Nanobody variants against a probable nicotinate-nucleotide adenylyltransferase

The target is a probable nicotinate-nucleotide adenylyltransferase from Actinomycetota.

Target sequence: MHIDKNLTRIGIFGGTFDPIHVGHLVAAVNAKAQARLDKVLMVVANVPWQKEGTRALTEATTRYEIVKAAIAGVEGLEASDMEIRRGGQSYTIDTVREVARQYPNSELFLVVGADAAGGLDTWERSETLSEMVSLIIVNRPGTRIDASIKRYWRTDFVEIPALDVSSTDIRARVRDGRPLDFLLSRETIDYIARSGIYRNS

Starting nanobody sequence: EVQLVESGGGVVQPGRSLRLSCAASGFTVSDYDMHWVRQAPGKGLEWIGNIGIQDYIDYNPSLKSLVTISRDDSTNTLYLQMNSLRAEDTAIYYCARETLFMDGSFYWGKGTLVTVSS

Here is the predicted structure of the unmutated complex.
């Protein structure tokens, strides 16, 4: 008799998260539910861009702390600073390898938006990556995906509500004093208020 | 198929103005955060600014007085107006669409070269 134990199903959801907002949270929880993931790692990007002046990219550790606060208490979501600790320019293949080492008896899923699926062949080592992970494509109603992606990728589709929220628009709201309620978690709103980030142009 | 094609680059004299275009296909530009980024010779990438889905525009503060970003939804085109050009503005200029759920990566155009030289 074989004991039927499902492999742990781990989603990898990368992002800059400057800041994390309702669009990211809705995508993560629906990917977890619809693709039956045991865990979704919210991997905070280490973005090496140099921005001059007072509006620099928010420090990576600050973005990571905000993500941790925003998902606190959400079952199955976990923040990861592995790309920050690795430093330098981050590639998805390196992140997937690190997750595979950390979770050796798992099935790995890369959570991407439908828009990113059209550019997958430009990613570092994309053929190797397709052998290591399945895709979860998070899609808004009415968006079409090229069927040819299934020739090289094991693919699941997750449909979410169409939410037109972006971190850019959130930062603008902070600058001009518009409400943030229900666009961000309470924890994220409180962090922004205490720290004063995003208030300068 | 998603494509971003920058144009309008070339050789221009210091003090002049130049407008760059980014023609987009395969998606609607007003549905995404769109960025302009440049890379001077021997330098890293420098973010210029972006325009968001509700027309909010954010600029690199060091460039804010010199540039204007705009979007024409009827032609699905992003623009970068640059004024009072200087030699240090010599760079390859890229437009980029921010991916929704990736590890902070962008979908990049091919770039257009601007050379500010007398």
């Amino acid at each position: 008799m074989h004991i039927d134990k499902n492999l742990t199903r781990i989603g990898i959801f990368g992002g800059t998260f400057d800041p994390i907002h309702v669009g990211h949270l809705v995508a993560a929880v629906n990917a977890k539910a619809q693709a039956r993931l045991d865990k979704v790692l919210m991997v905070v990007a280490n973005v090496p861009w140099q921005k001059e002046g007072t509006r620099a990219l928010t420090e990576a550790t600050t973005r990571y702390e905000i993500v941790k606060a925003a998902i606190a208490g959400v079952e199955g979501l976990e923040a990861s600073d592995m790309e920050i600790r690795r430093g330098g320019q981050s590639y998805t293949i390196d992140t997937v390898r690190e997750v595979a080492r950390q979770y050796p008896n798992s099935e790995l899923f890369l959570v991407v938006g439908a828009d990113a699926a059209g550019g997958l062949d430009t990613w570092e080592r994309s053929e190797t990556l397709s052998e290591m992970v399945s895709l979860i494509i998070v899609n808004r109603p009415g968006t079409r995906i090229d069927a040819s992606i299934k020739r090289y990728w094991r693919t699941d589709f997750v449909e979410i509500p169409a939410l037109d929220v972006s971190s850019t628009d959130i930062r603008a709201r902070v600058r001009d004093g518009r409400p943030l309620d229900f666009l961000l978690s309470r924890e994220t709103i409180d962090y922004i208020a205490r720290s004063g980030i995003y208030r300068n142009s | 198929e998603v494509q971003l094609v920058e144009s309008g680059g070339g050789v221009v004299q210091p003090g002049r103005s130049l407008r760059l275009s980014c023609a987009a296909s395969g998606f609607t530009v007003s549905d995404y955060d769109m960025h302009w980024v440049r890379q001077a010779p021997g330098k890293g990438l420098e973010w210029i600014g972006n325009i968001g889905i509700q027309d909010y525009i954010d600029y690199n503060p060091s460039l804010k007085s010199l540039v204007t970003i705009s979007r024409d939804d009827s032609t699905n085109t992003l623009y970068l107006q640059m004024n009072s050009l200087r030699a240090e503005d010599t760079a390859i200029y890229y437009c980029a669409r921010e991916t929704l759920f990736m590890d902070g990566s962008f979908y990049w155009g091919k770039g257009t070269l601007v050379t500010v030289s007398s």

All structures and binding effects here are computed predictions, not measurements.

1. D33L changes the binder's CDR1 aspartate, which hydrogen-bonds to target Ser166 and Thr168 while sitting near the like-charged Asp169. With D33L introduced, predicted affinity falls below that of the starting design, which stays the baseline. No reliable pose emerges, but the hydrogen bonds probably outweigh any relief from repulsion.

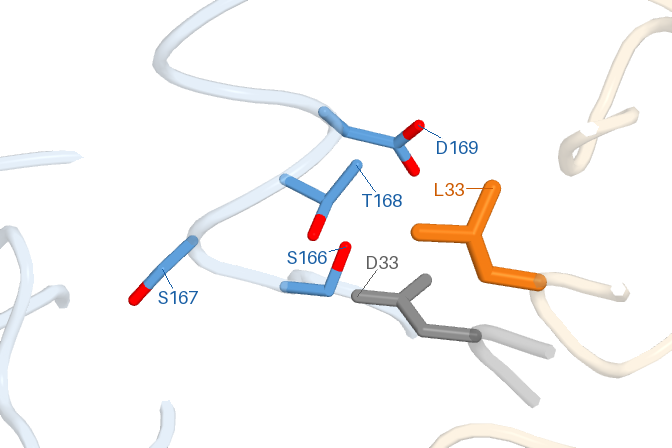
D33L beside target Ser166, Thr168 and Asp169, with the old side chain gray, the new one orange and target residues blue. These views use one predicted model apiece and draw its polar contacts as dashes; the description keeps to bonds found in a majority of the models.

2. G52Y replaces a CDR2 glycine that grazes target Thr168 and Asp169. The binder modified this way has lower predicted affinity and cannot be placed with confidence. There may be no room for a ring so close to that target helix.

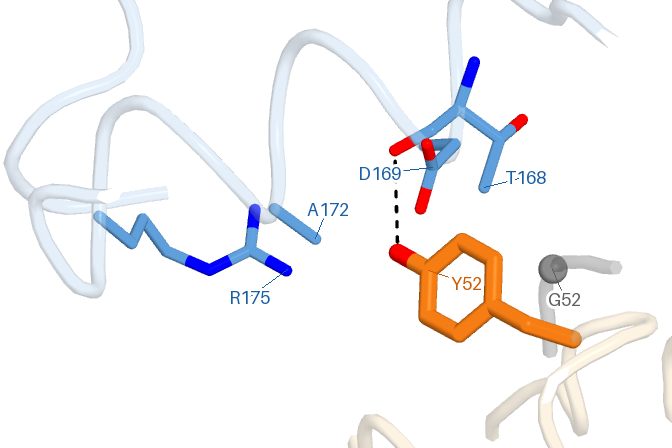
G52Y with target Thr168, Asp169, Ala172 and Arg175.

3. L100N alters a CDR3 leucine whose backbone hydrogen-bonds to target Asp115. Given L100N, the binder is expected to bind much as before, so the baseline stands. Asn100 only brushes target His21, His24 and Arg140. Binder Gln54 gains a bond to target Asp169 while binder Arg97 and Tyr107 lose contacts, possibly an even trade.

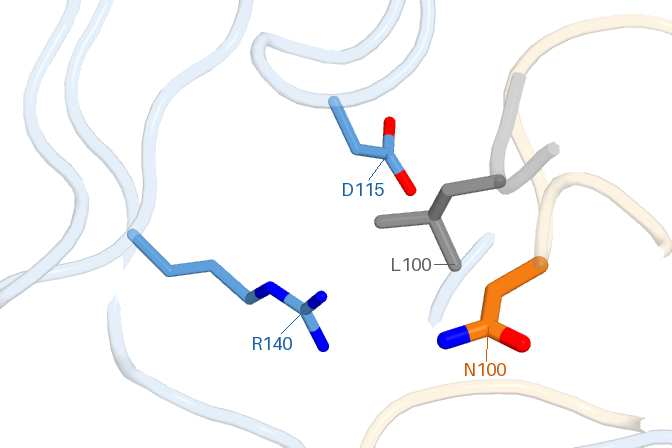
L100N with target Asp115 and Arg140.

4. Q54F/D58I changes two CDR2 residues: Gln54 lightly touches target Asp164 and Asp169, and Asp58 forms salt bridges with target Arg171 and Arg175. The predicted binding outlook is negative, and the pose is uncertain. Hydrophobic groups plausibly suit this charged surface poorly, though neither change can be blamed alone.

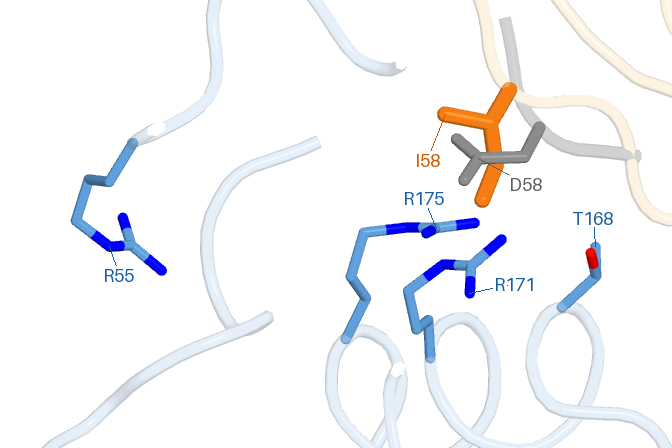
D58I with target Arg55, Thr168, Arg171 and Arg175.

5. M102E replaces a CDR3 methionine that rests against target Val112 and pairs its backbone with that of target Gly14. All told, this variant is predicted to bind far more strongly, and it becomes the baseline. Glu102 hydrogen-bonds to target His21, His24 and Ser167, and its backbone now pairs with target Thr16. Binder Ile53 and Gln54 also gain backbone bonds to target Asp169. A carboxylate probably satisfies the histidine and serine donors as methionine cannot.

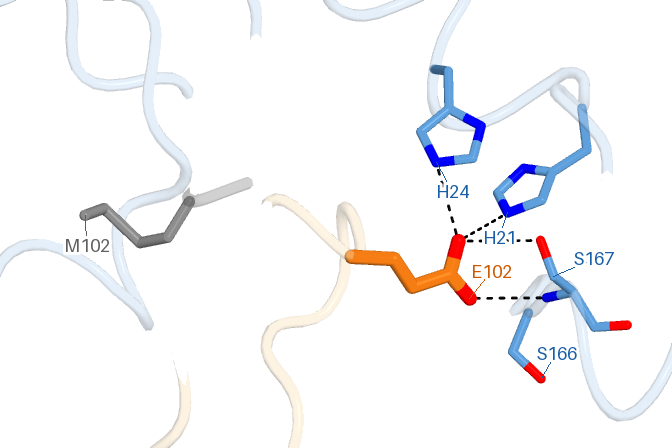
M102E with target His21, His24 and Ser167, the old binder laid onto the new pose.

6. N50Q/F106Q lengthens CDR2 Asn50, which hydrogen-bonds to target Thr168, and replaces CDR3 Phe106, which lies against target Gln50. The computed verdict is strongly detrimental, with no dependable pose. The longer amide may overshoot its partner, or losing the ring may cost packing; the pair cannot separate these effects.

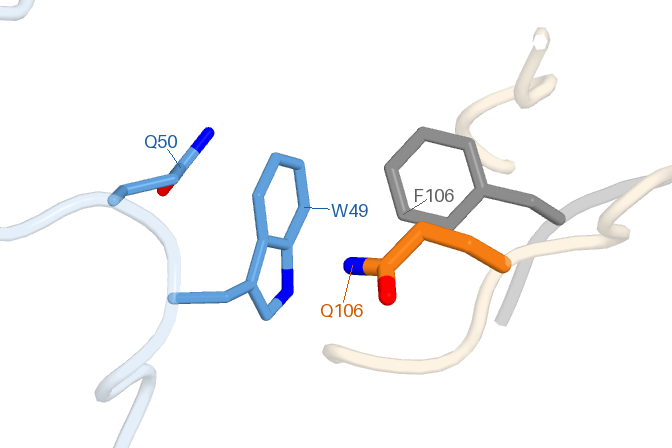
F106Q with target Trp49 and Gln50.

7. I53V/F106L trims binder Ile53, whose backbone bonds to target Asp169, and again removes the ring touching target Gln50. With both introduced, predicted affinity holds steady, and neither is kept. Val53 retains the backbone bond and contacts target Asp164, while Leu106 has no lasting contact. The ring at 106 therefore seems dispensable, at least in this pairing.

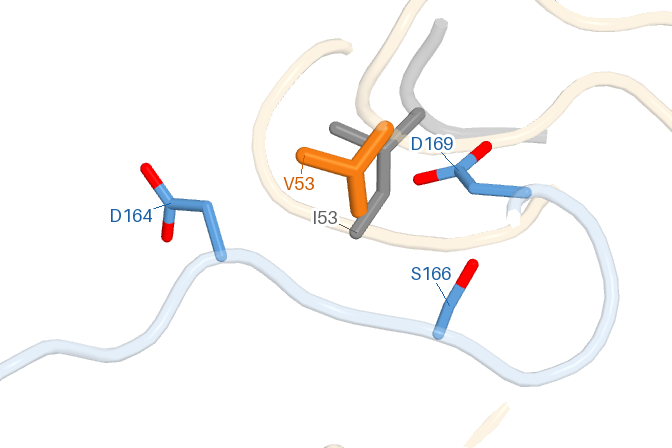
I53V with target Asp164, Ser166 and Asp169.

8. D103I replaces a CDR3 aspartate in only faint contact with target Gly14, Gly15, Ala116 and Trp123. Through this change, modelled affinity drops sharply, and no convincing complex forms. Those faint contacts hardly explain the loss, though a branched hydrophobe may fit badly beside the target's backbone or distort the binder loop.

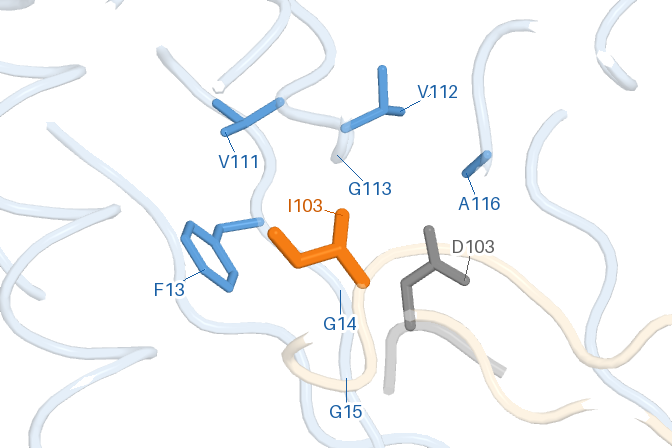
D103I with target Gly14, Gly15, Val112 and Ala116.

9. L100G removes the side chain of binder Leu100, which now leans on target Asp115 as well as bonding to it through the backbone. Given L100G, the binder is predicted to bind worse. Gly100 keeps the bond but not the packing, and binder Ile53, Gln54 and Arg97 lose hydrogen bonds. Since asparagine is tolerated on the earlier baseline, glycine's flexibility may be the problem.

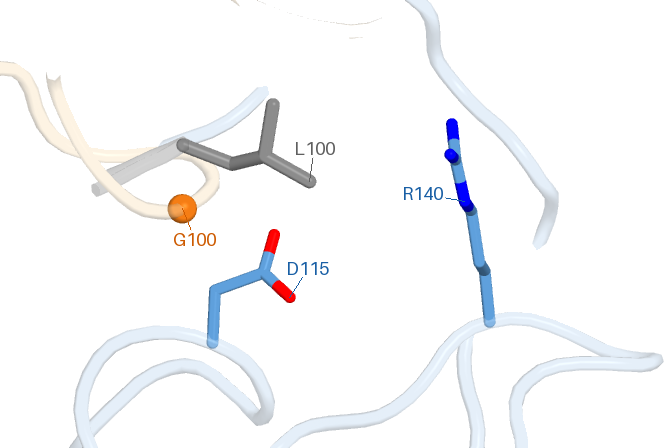
L100G with target Asp115 and Arg140.

10. I57T/Y107F changes CDR2 Ile57 and CDR3 Tyr107, neither of which consistently touches the target in the baseline. The modelled binding outlook is positive, and both changes carry forward. Neither new residue makes a steady contact in this variant, so the contacts leave the gain unexplained.

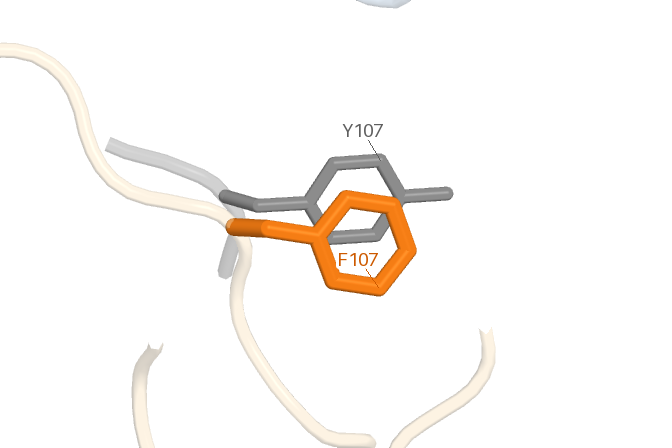
Y107F, with no target residue close enough to draw.

11. D58E lengthens binder Asp58, which by now only skims target Arg175. Overall, the variant is predicted to bind more strongly and becomes the baseline. Glu58 forms salt bridges with target Arg171 and Arg175, suggesting that the extra methylene brings the same charge within better reach.

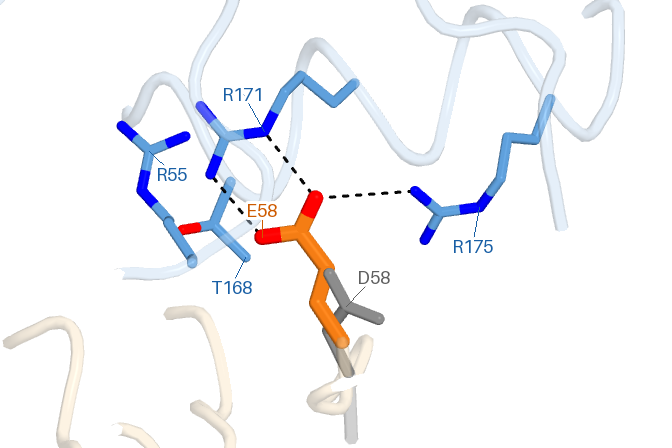
D58E with target Arg55, Thr168, Arg171 and Arg175.

12. D103E extends binder Asp103, still in marginal contact with target Gly14, Gly15, Ala116 and Trp123. The computed verdict is inconsequential, leaving the baseline unchanged. Glu103 hydrogen-bonds to target His24 and Ser167, and through its backbone to target Thr16. However, binder Glu102 loses its bond to target His21 and its packing against Ser167, so the neighboring glutamates may be competing for one site.

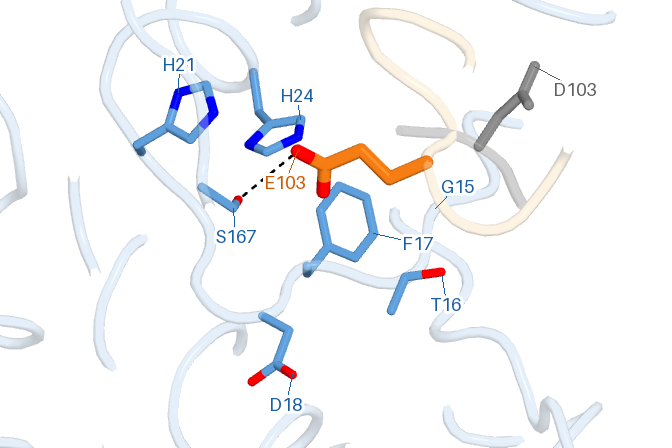
D103E with target Thr16, His21, His24 and Ser167.

13. I53L/F101R changes binder Ile53, which contacts target Asp164, Val165 and Asp169, and CDR3 Phe101, which sits among target Phe13, Gly23, Ala27, Gly113, Val138 and Ile160. With these introduced, predicted affinity falls steeply. The pose shifts: Leu53 meets target Ser166, while Arg101 lies against target Gly14 and Trp123 and forms a salt bridge with Glu83. Emptying the hydrophobic pocket is a plausible cause, although F101R is not tested alone.

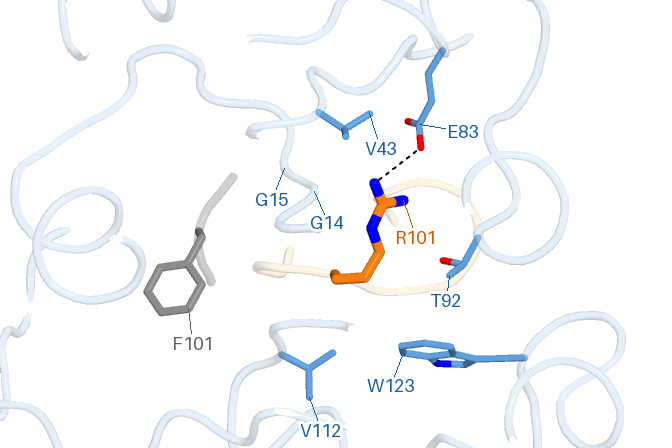
F101R with target Gly14, Glu83 and Trp123, the old binder laid onto the new pose.

14. N50Y puts a ring in place of the binder amide that hydrogen-bonds to target Thr168. So modified, the binder has far lower predicted affinity. Tyr50 presses on Thr168 without that bond, the pose moves, and binder Asp33 and Tyr56 lose their bonds to target Thr168 and Arg178, respectively. The added bulk probably disrupts the surrounding polar network.

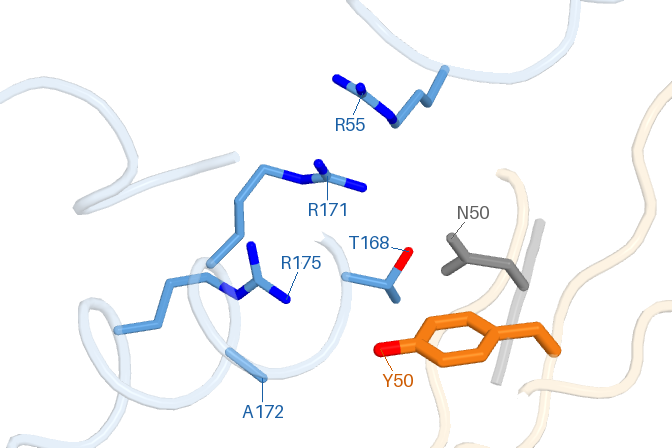
N50Y with target Thr168, Arg171 and Ala172.

15. D55G/D103E pairs a change at CDR2 Asp55, which has no stable target contact, with another extension of binder Asp103, loosely placed by target Gly14 and Gly15. Given both, the binder is predicted to bind better, and this becomes the baseline. Gly55 grazes target Asp169, and Glu103 bonds to target His24, Ser167 and the Phe17 backbone. Binder Ile53 gains packing against target Ser166, though binder Glu58 loses its bridge to target Arg175. Because D103E alone is neutral, the gain appears to need D55G, which may ease the CDR2 turn or reduce repulsion from target Asp169.

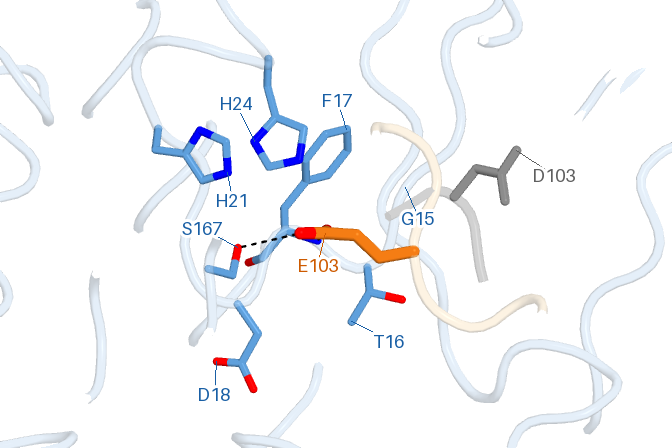
D103E with target Phe17, His24 and Ser167.

16. R97N shortens a CDR3 arginine that now only just reaches target Asp115. All told, the variant is predicted to bind far more weakly. Asn97 has no persistent target contact, and despite gains elsewhere, binder Phe101 and Glu102 lose backbone bonds to target His24 and Thr16. Arg97 may support the loop's shape or offset nearby negative charge.

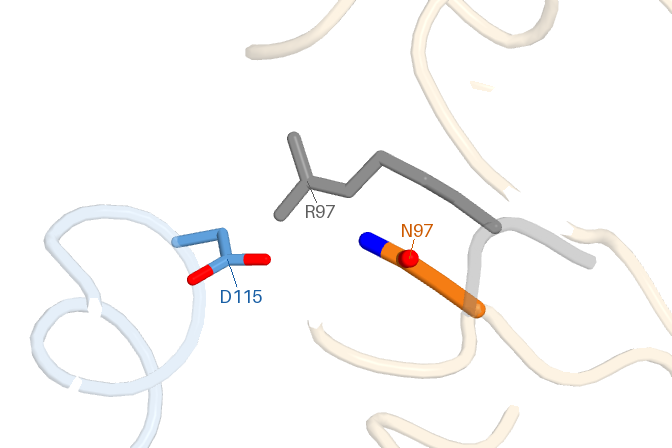
R97N with target Asp115.

17. D31S/I53T changes CDR1 Asp31, which lies near target Asp164 and bonds through its backbone to target Arg140, and binder Ile53, which rests on target Asp164 and Ser166. The computed verdict is detrimental. Ser31 keeps the backbone bond, and Thr53 adds hydrogen bonds to target Asp164 and Asp169 but loses the Ser166 packing. The new bonds may not repay the cost of burying a hydroxyl, though either change could be responsible.

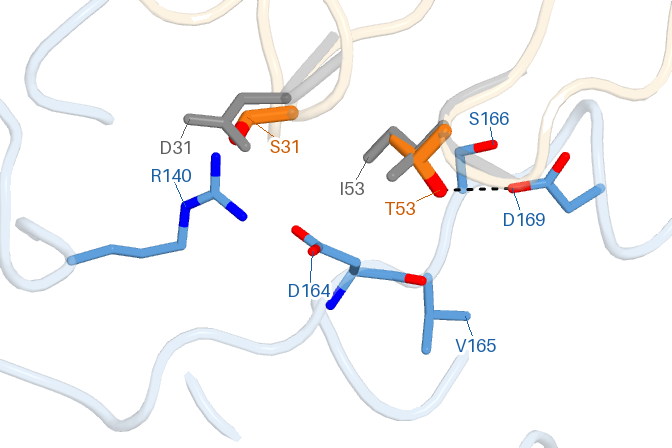
D31S/I53T with target Arg140, Asp164, Ser166 and Asp169.

The best design overall is variant 15, which carries D55G/I57T/D58E/M102E/D103E/Y107F. It is predicted to bind far better than the start, with a confidently modelled interface.

Final sequence: EVQLVESGGGVVQPGRSLRLSCAASGFTVSDYDMHWVRQAPGKGLEWIGNIGIQGYTEYNPSLKSLVTISRDDSTNTLYLQMNSLRAEDTAIYYCARETLFEEGSFFWGKGTLVTVSS

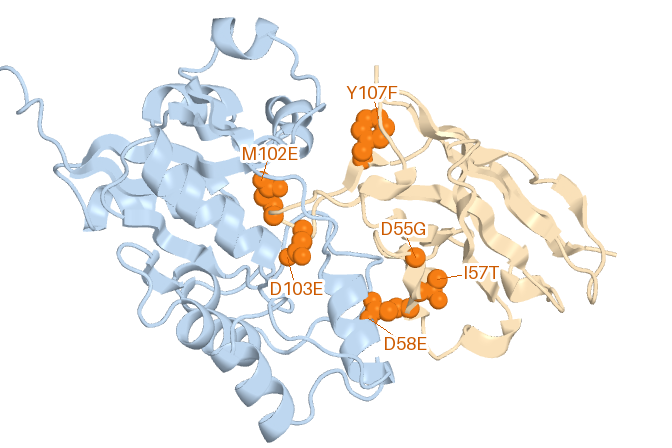
The final complex, with the target pale blue, the binder pale orange and side chains that differ from the start as orange spheres.

The predictions favor a CDR3 that combines hydrophobic packing with acidic hydrogen-bond acceptors. Binder Phe101 fills the pocket around target Phe13, Val138 and Ile160. Glutamate at 102 gives the largest single predicted gain, though in the final design it bonds to the backbone of target Thr16 and Gly113 while Glu103 takes over target His24 and Ser167. Arg97 is worth keeping despite its slight direct contact.

Along target residues 164 to 178, the predictions favor short polar side chains at binder 33 and 50 (Asp and Asn) facing Thr168, and glutamate at binder 58 reaching Arg171. Isoleucine, or perhaps valine, suits binder 53. Gly55 is supported only alongside Glu103, and Thr57 and Phe107 only as a pair.

On the binder, the predictions argue against tyrosine at 50 or 52, hydrophobic replacements for the acids at 33 and 103, glycine at 100 and, on paired evidence only, a hydrophobe at 58 or a positive charge at 101.